# Tuning an antibody Fv against a putative quinol monooxygenase

The target is a putative quinol monooxygenase from the Klebsiella/Raoultella group.

Target sequence: MGMHVDLLVTLQPREDRVSELHESLLQLREASLAEPGCIDYRLGRAQSPCQKFYLSERWANEQALEKHEGMLHFIEGVQRIEACCLSVEIQKLVWSE

Starting Fv, with each chain numbered sequentially: VH: EVKLLESGPGLVAPSESLSITCTISGFPIDDSSFSWIRQPPGKGLEWLGVIDEDGNEKFNSLFKSRLSITRDNSKSQVFLEMDSLQTDDTAMYYCAKTFIFGYFRYWGQGTSVTVSS VL: EIVMTQSPKFMSTSIGDRVNITCKATQNIRNKLTWYQQKPGQSPQALIFLAGFRVTGVPARFTGSGSGTDFTLTINNVKSEDLADYFCLQTYDDIETFGSGTKLEIK

The two are predicted to dock like this:
Amino acid sequence: MGMHVDLLVTLQPREDRVSELHESLLQLREASLAEPGCIDYRLGRAQSPCQKFYLSERWANEQALEKHEGMLHFIEGVQRIEACCLSVEIQKLVWSE
Amino acid sequence: EVKLLESGPGLVAPSESLSITCTISGFPIDDSSFSWIRQPPGKGLEWLGVIDEDGNEKFNSLFKSRLSITRDNSKSQVFLEMDSLQTDDTAMYYCAKTFIFGYFRYWGQGTSVTVSS
Amino acid sequence: EIVMTQSPKFMSTSIGDRVNITCKATQNIRNKLTWYQQKPGQSPQALIFLAGFRVTGVPARFTGSGSGTDFTLTINNVKSEDLADYFCLQTYDDIETFGSGTKLEIK
Repeated sequence: MGMHVDLLVTLQPREDRVSELHESLLQLREASLAEPGCIDYRLGRAQSPCQKFYLSERWANEQALEKHEGMLHFIEGVQRIEACCLSVEIQKLVWSE
Repeated sequence: EVKLLESGPGLVAPSESLSITCTISGFPIDDSSFSWIRQPPGKGLEWLGVIDEDGNEKFNSLFKSRLSITRDNSKSQVFLEMDSLQTDDTAMYYCAKTFIFGYFRYWGQGTSVTVSS
Repeated sequence: EIVMTQSPKFMSTSIGDRVNITCKATQNIRNKLTWYQQKPGQSPQALIFLAGFRVTGVPARFTGSGSGTDFTLTINNVKSEDLADYFCLQTYDDIETFGSGTKLEIK
């Protein structure tokens, strides 16, 4: 049993793909939350005028994240993200108490 | 449209320093990481290093003592400095922007640097 | 440092052929491997990320496979525009490493 894996994903959409990205991320969240190893999966959208989206994810351990990366919803979600975004950053982090 | 453009000195004398500027347009760079890659003539690609959004650097161990990478987000620019150049540092130098899962989606066209007396 | 060994160094092929290019890592890198194509006089362009995902706009004749230490880029039905150098990149480690490259020529 490993330590929790915490991710923050920052997504900058293409201007003409904002609604498509939002829809794709909602679907990805729903499917990801159904995985036993997913502890938390939150989608945020920056308040206007910023167009950025954020995912805050917590996985039980590295094994849970590896299983997630093999799931169909992950594969489909990654392809949609790749098509809809100008930039994506993924950070592993430790939340302050 | 995202664009990266390298600008460098072209010709550098041996033992001198190299300074290259990568200018980015098409998006704000504040939350982005950028890498530098070089390609000696007729040879493969060499990853030199990266600067993250907070300004923290990591370098290829072969070049670590000679490299510095800095950024100025207000100018949308990233900078590569390399010291003590020798003739085998002759290469095309690229800046690149990482994307999902670390691949370089956006590359500059490169700037050619020749180290010669 | 993770060393990426790429083979073959050079390959000459005919239009319509199937080509396999391999990359081997000195340690398990999971699926953190990207394939790049560099056409003559151009910057590299990503073809495949996470070992098997095609970048948007890349033709379906390019496929990636493998995980762990052994990876393959497959080009089906080679076309004249596929004349290029091909490189793998591992991004598992913070210190990233390219493969040595494969030059593909068209007969």

All the structures and binding outcomes here come from computation, and none has been measured.

## The heavy loops and the neighboring light chain

Trial 1. Heavy Asp31 forms a salt bridge with target Lys52, light Lys32 forms one with target Glu69, and heavy Phe99 rests against target Glu82 and Cys85 through Val88. What happens with glutamine in place of heavy Asp31, isoleucine in place of heavy Phe99 and asparagine in place of light Lys32?

Prediction: Predicted affinity falls, so the start remains the working design. The variant cannot be placed reliably on the target. Giving up the charge pairs or the broad ring could each be responsible.

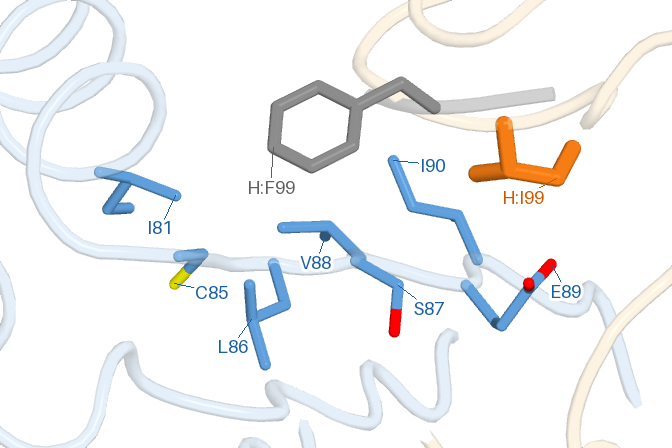
Isoleucine in place of heavy Phe99 near target Ile81 and Cys85 through Ile90, with the old side chain gray, the new one orange and target residues blue. The close-ups each come from a single predicted structure, whose polar contacts are dashed; the description keeps to bonds found in a majority of the models.

Trial 2. Heavy Ser32 grazes target Ser87 and Glu89, heavy Ile100 meets target Ile81 and Val88, and light Phe53 covers target Ile75, Val78 and Gln79. What comes of arginine in place of heavy Ser32, tyrosine in place of heavy Ile100 and glutamate in place of light Phe53?

Prediction: A large predicted loss, and none is kept. The bound arrangement is uncertain. A charge facing a mostly nonpolar helix surface is one plausible cost, but the mutations cannot be judged separately.

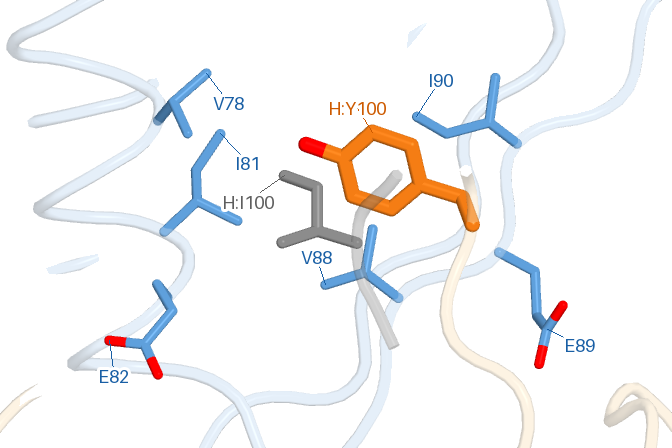
Tyrosine in place of heavy Ile100, overlaid on the earlier design's pose near target Val78, Ile81, Val88 and Ile90.

Trial 3. Light Val55, in CDR-L2, only brushes target Glu82. How does phenylalanine in place of Val55 fare?

Prediction: Predicted affinity falls sharply, and valine stays. No dependable complex emerges to explain why. The larger ring may disturb the loop that presents light Phe53 and Thr56 to the target.

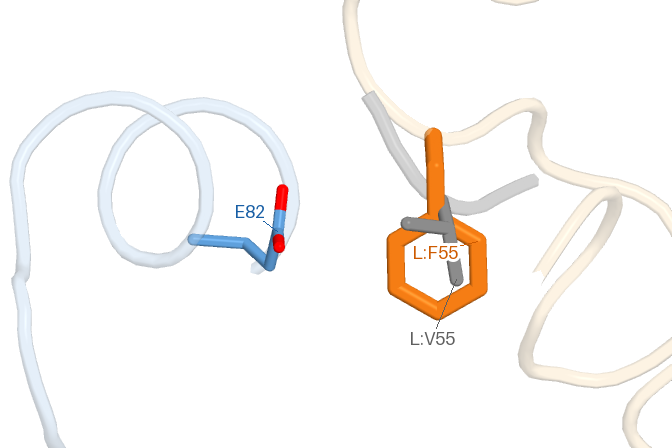
Phenylalanine in place of light Val55, with target Glu82.

Trial 4. Heavy Phe27, in CDR-H1, makes glancing contact with target Gln12. What does methionine in place of Phe27 do?

Prediction: Predicted affinity is about level, and the mutation is not kept. Methionine skims target Gln12 and Ser87, suggesting that neither side chain contributes much directly.

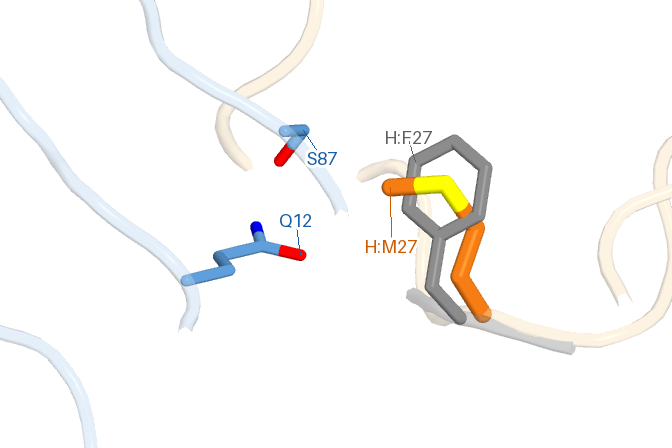
Methionine in place of heavy Phe27, with target Gln12 and Ser87.

Trial 5. Heavy Phe101 lies against target Phe74, Val78 and Ile90, while light Leu50 just reaches target Phe74. What follows from tyrosine in place of heavy Phe101 and lysine in place of light Leu50?

Prediction: Little predicted change, so the working design stands. Tyrosine keeps the same partners. Lysine lies along target Phe74 and forms a salt bridge with target Glu69, but light Lys32 loses its own bridge to that residue. Among other shifts, light Arg30 gains a bridge to target Glu62. The gains and losses may roughly cancel.

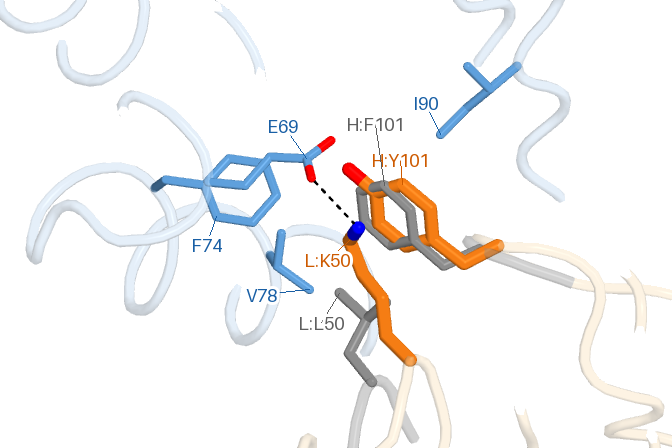
Tyrosine in place of heavy Phe101 and lysine in place of light Leu50, with target Glu69, Phe74, Val78 and Ile90.

## Where the target's helix meets its strand

Trial 6. Heavy Ser32 sits at the fringe of target Ser87 and Glu89, and heavy Ile100, in CDR-H3, touches target Ile81 and Val88. What happens with asparagine in place of heavy Ser32 and phenylalanine in place of heavy Ile100?

Prediction: A predicted gain, and both enter the working design. Asparagine hydrogen-bonds to target Ser87. Phenylalanine spans target Val78, Ile81 and Glu82 on the helix and Val88 and Ile90 on the strand, and its backbone hydrogen-bonds to that of Val88. Fuller packing and the new polar contacts may both help, though their shares are unknown.

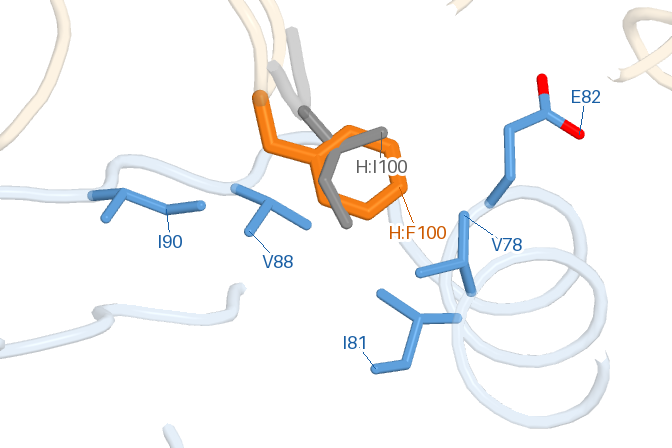
Phenylalanine in place of heavy Ile100, with target Val78, Ile81, Glu82, Val88 and Ile90.

Trial 7. Heavy Phe100 now bridges that helix and strand. What is the effect of tryptophan in place of Phe100?

Prediction: Predicted affinity holds roughly steady, and phenylalanine stays. Tryptophan keeps the backbone bond and the nonpolar partners but no longer presses on target Glu82. The site seems to accept a larger ring without rewarding it.

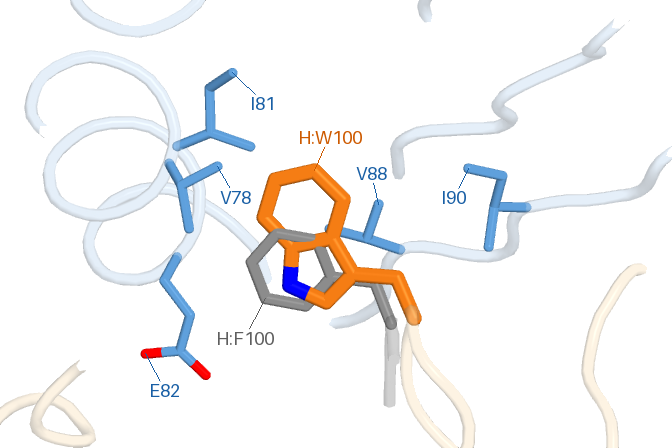
Tryptophan in place of heavy Phe100, with target Val78, Ile81, Glu82, Val88 and Ile90.

Trial 8. Heavy Phe99 sits against target Glu82 and Cys85 through Val88, and heavy Tyr103 hydrogen-bonds to that same glutamate. What results from tyrosine in place of Phe99 and phenylalanine in place of Tyr103?

Prediction: The pair brings a predicted loss and is dropped. Heavy Tyr99 hydrogen-bonds to the target backbone at Glu82 and Cys85 but loses packing against Cys85 and Leu86. Heavy Phe103, lacking a hydroxyl, holds no lasting target contact. This trial alone cannot assign the cost.

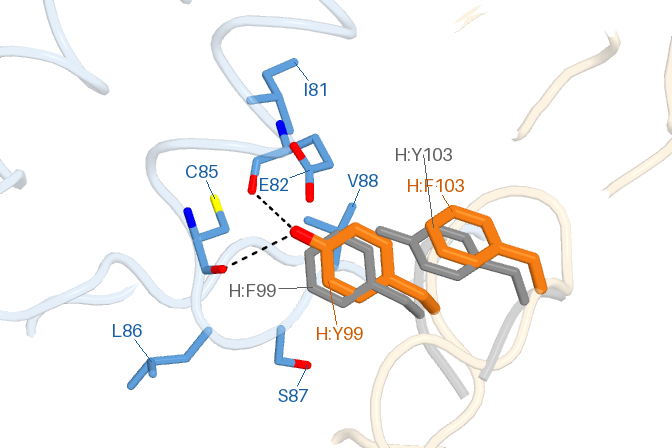
Tyrosine in place of heavy Phe99 and phenylalanine in place of heavy Tyr103, with target Glu82 and Cys85 through Val88.

Trial 9. Heavy Tyr106 hydrogen-bonds to the backbone of target Leu86, light Phe53 covers target Ile75, Val78 and Gln79, and light Thr56 hydrogen-bonds to target Glu82. What about valine in place of heavy Tyr106, aspartate in place of light Phe53 and lysine in place of light Thr56?

Prediction: Predicted affinity falls steeply, leaving the working design as it is. There is no trustworthy structure to inspect. As in trial 2, an acid at light position 53 may suit the helix poorly, but the other mutations could also cost hydrogen bonds.

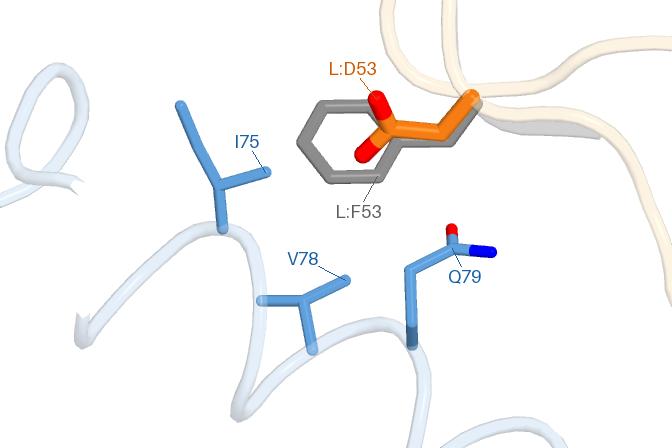
Aspartate in place of light Phe53, overlaid on the earlier design's pose near target Ile75, Val78 and Gln79.

Trial 10. Heavy Asp31 pairs with target Lys52, and heavy Phe100 reaches from target Val78 to Ile90. What do glutamate in place of Asp31 and methionine in place of Phe100 do?

Prediction: There is no clear predicted change, and neither is adopted. Glutamate preserves the salt bridge. Methionine keeps the backbone bond and the ring's partners except target Ile90, so a flexible nonpolar chain appears to be an adequate substitute.

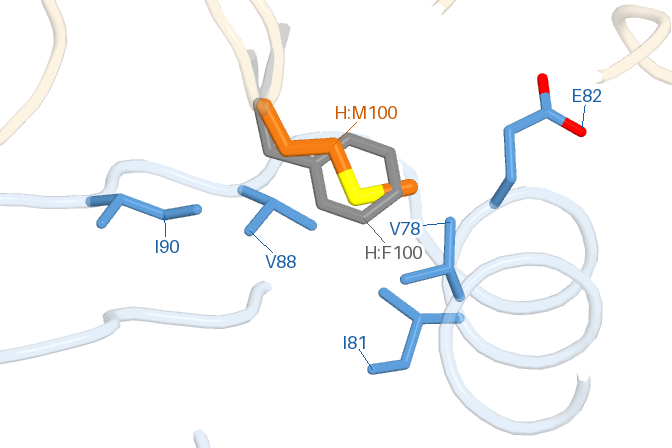
Methionine in place of heavy Phe100, with target Val78, Ile81, Glu82, Val88 and Ile90.

## The acidic rim and the strand edge

Trial 11. Light Asn31, in CDR-L1, has no persistent contact with the target. What comes of arginine in place of Asn31?

Prediction: Predicted affinity hardly moves, and asparagine stays. Arginine hydrogen-bonds to the backbone of target Glu69 while light Lys32 loses its salt bridge there, perhaps an even trade.

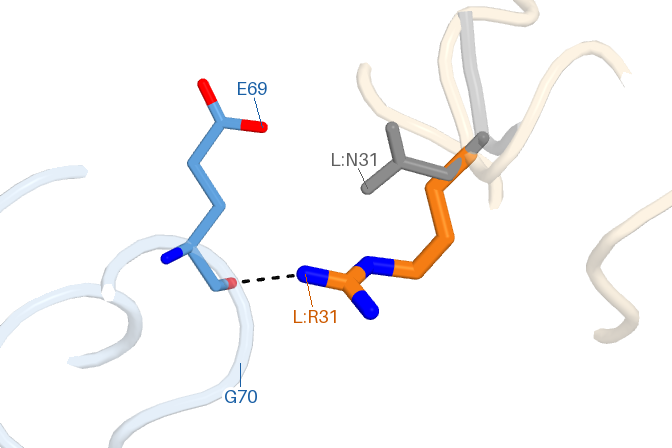
Arginine in place of light Asn31, with target Glu69 and Gly70.

Trial 12. Heavy Phe99 lies across target Glu82 and Cys85 through Val88. How does asparagine in place of Phe99 fare?

Prediction: A large predicted loss rules it out. Asparagine only grazes target Val88, and neighboring heavy Phe100 loses its packing against target Val78, Ile81 and Glu82, with heavy Phe101 picking up the latter two. The ring at heavy position 99 probably helps seat the loop as well as covering the strand.

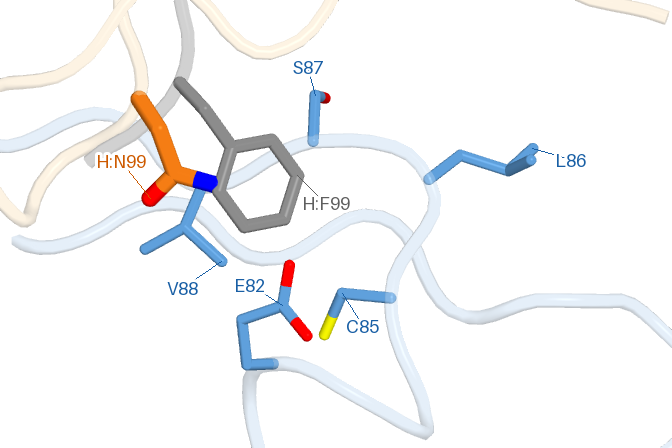
Asparagine in place of heavy Phe99, with target Glu82 and Cys85 through Val88.

Trial 13. The backbone of heavy Ser33 hydrogen-bonds to target Glu89, and heavy Tyr106 bonds to the backbone of target Leu86. What follows from asparagine in place of Ser33 and tryptophan in place of Tyr106?

Prediction: Predicted affinity falls, and both are set aside. Asparagine scarcely reaches target Glu89, and tryptophan leans on target Leu86 without the hydrogen bond. Either missing bond could account for the result.

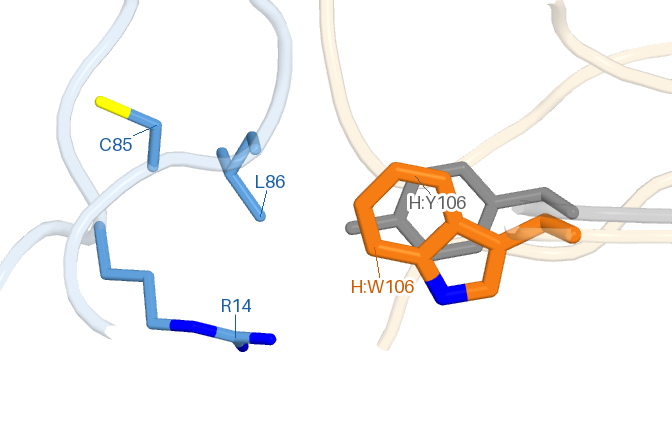
Tryptophan in place of heavy Tyr106, with target Arg14, Cys85 and Leu86.

Trial 14. Heavy Phe99 still contacts target Glu82 and Cys85 through Val88. What does tyrosine in place of Phe99 do by itself?

Prediction: The predicted loss is large, and phenylalanine stays. Tyrosine hydrogen-bonds to the backbone of target Cys85, but its packing shrinks to target Ser87 and Val88. Accommodating the hydroxyl may displace the ring. The contacts do not clearly explain why the pair in trial 8 costs less.

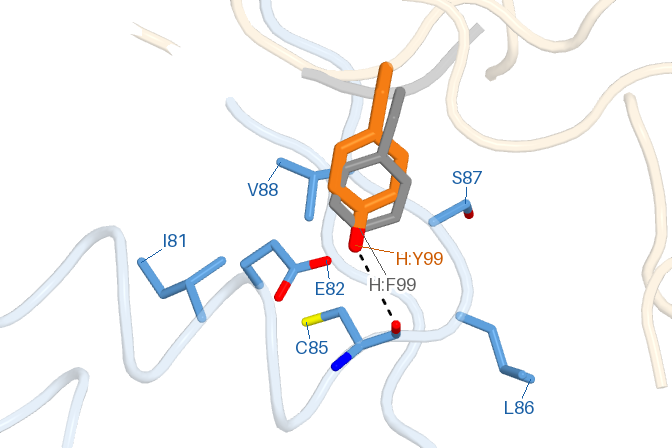
Tyrosine in place of heavy Phe99, with target Ile81, Glu82 and Cys85 through Val88.

## The helix face and its surroundings

Trial 15. Heavy Phe101 touches target Phe74, Val78 and Ile90, and light Arg30 lies against target Glu66 in a salt bridge. What happens with tyrosine in place of heavy Phe101 and asparagine in place of light Arg30?

Prediction: Predicted affinity is much the same, so neither is kept. Target Val78 slips away from both the new tyrosine and light Phe53. Asparagine hydrogen-bonds to target Glu66, suggesting that a neutral polar group can serve there.

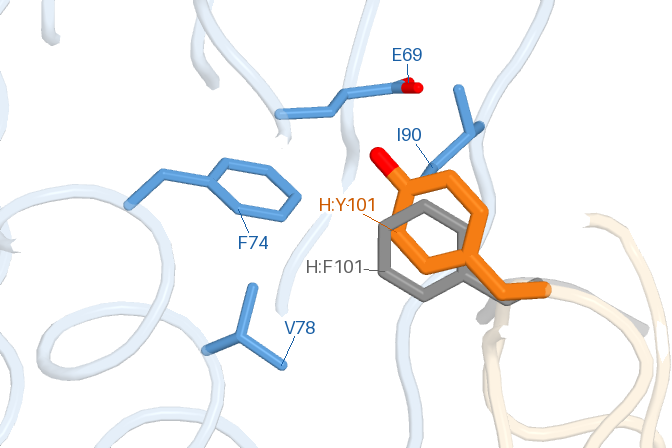
Tyrosine in place of heavy Phe101, with target Glu69, Phe74, Val78 and Ile90.

Trial 16. Heavy Glu53 hydrogen-bonds to target Gln91 and sits near the like charge of target Glu89. Heavy Phe100 spans helix and strand, and light Lys32 pairs with target Glu69. What results from phenylalanine in place of heavy Glu53, methionine in place of heavy Phe100 and tyrosine in place of light Lys32?

Prediction: Predicted affinity rises, and all three join the working design. Heavy Phe53 rests on target Gln91, light Tyr32 hydrogen-bonds to target Glu69, and methionine repeats its contacts from trial 10. Relief of charge repulsion may contribute, although no mutation is isolated.

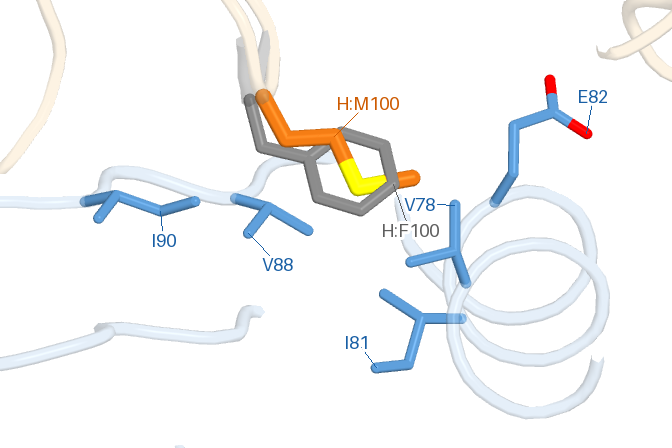
Methionine in place of heavy Phe100, among target Val78, Ile81, Glu82, Val88 and Ile90.

Trial 17. Heavy Phe101 meets target Phe74, Val78 and Ile90, while light Asn31 has no stable target partner. How do tyrosine in place of heavy Phe101 and arginine in place of light Asn31 fare?

Prediction: Together they give a predicted gain and are carried forward. Tyrosine contacts target Phe74 and Ile90, and arginine merely brushes target Glu69 and Gly70. These contacts do not explain the result. Both mutations appear in earlier neutral trials, so their pairing or the changed background may matter.

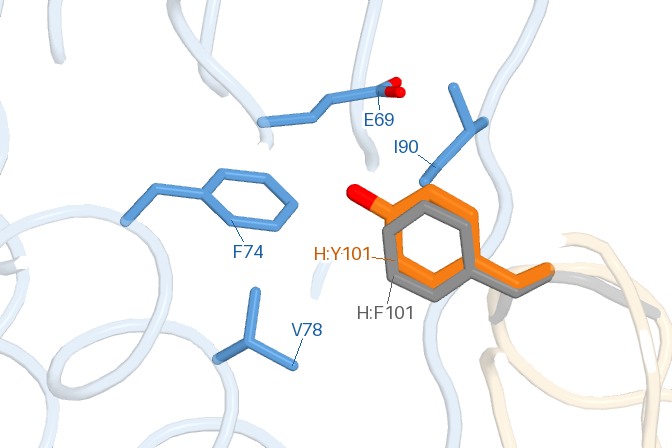
Tyrosine in place of heavy Phe101, beside target Glu69, Phe74, Val78 and Ile90.

Trial 18. Light Phe53 covers target Ile75, Val78 and Gln79. What is the effect of isoleucine in place of light Phe53?

Prediction: Predicted affinity rises, and isoleucine is kept. It touches the same residues, and heavy Tyr101 now reaches target Val78. The smaller nonpolar side chain may let both loops settle against the helix.

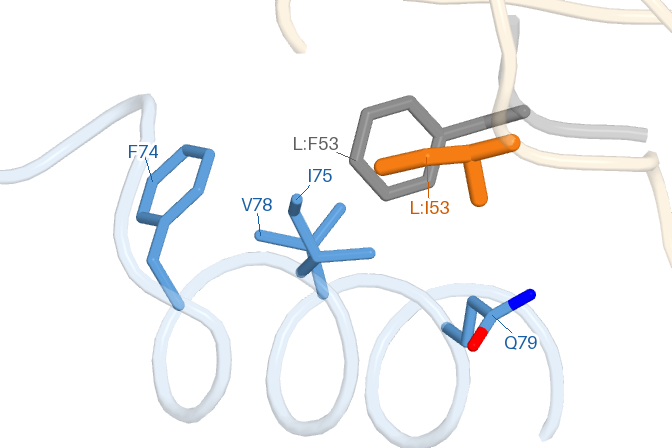
Isoleucine in place of light Phe53, with target Phe74, Ile75, Val78 and Gln79.

## The whole interface

This working design is the best overall, with a large predicted gain over the start. It carries heavy Asn32, Phe53, Met100 and Tyr101, and light Arg31, Tyr32 and Ile53, and its interface is modelled with confidence.

Final sequence: VH: EVKLLESGPGLVAPSESLSITCTISGFPIDDNSFSWIRQPPGKGLEWLGVIDFDGNEKFNSLFKSRLSITRDNSKSQVFLEMDSLQTDDTAMYYCAKTFMYGYFRYWGQGTSVTVSS VL: EIVMTQSPKFMSTSIGDRVNITCKATQNIRRYLTWYQQKPGQSPQALIFLAGIRVTGVPARFTGSGSGTDFTLTINNVKSEDLADYFCLQTYDDIETFGSGTKLEIK

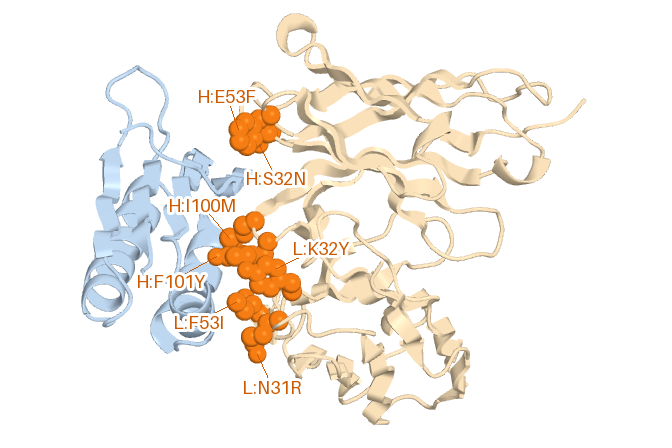
The final complex, with the target pale blue, the binder pale orange and side chains that differ from the start as orange spheres.

The predictions favor a largely nonpolar CDR-H3 tip across the target's helix and strand: phenylalanine at heavy 99, a sizable nonpolar residue such as methionine or phenylalanine at heavy 100, and an aromatic ring at heavy 101. Beside it, they prefer isoleucine to phenylalanine at light 53.

Around this core, the favored design keeps polar partners: heavy Tyr103, heavy Arg105 and light Thr56 for target Glu82, heavy Asn32 for target Ser87, and heavy Ser33 and Lys97 for target Glu89. Heavy Asp31 pairs with target Lys52, heavy 53 is uncharged, and basic or hydrogen-bonding CDR-L1 residues face the acidic rim.

The predictions argue most directly against tyrosine or asparagine at heavy 99 and phenylalanine at light 55. Acids at light 53 and replacements for heavy Tyr106 also look unfavorable, though that evidence comes only from combined mutations.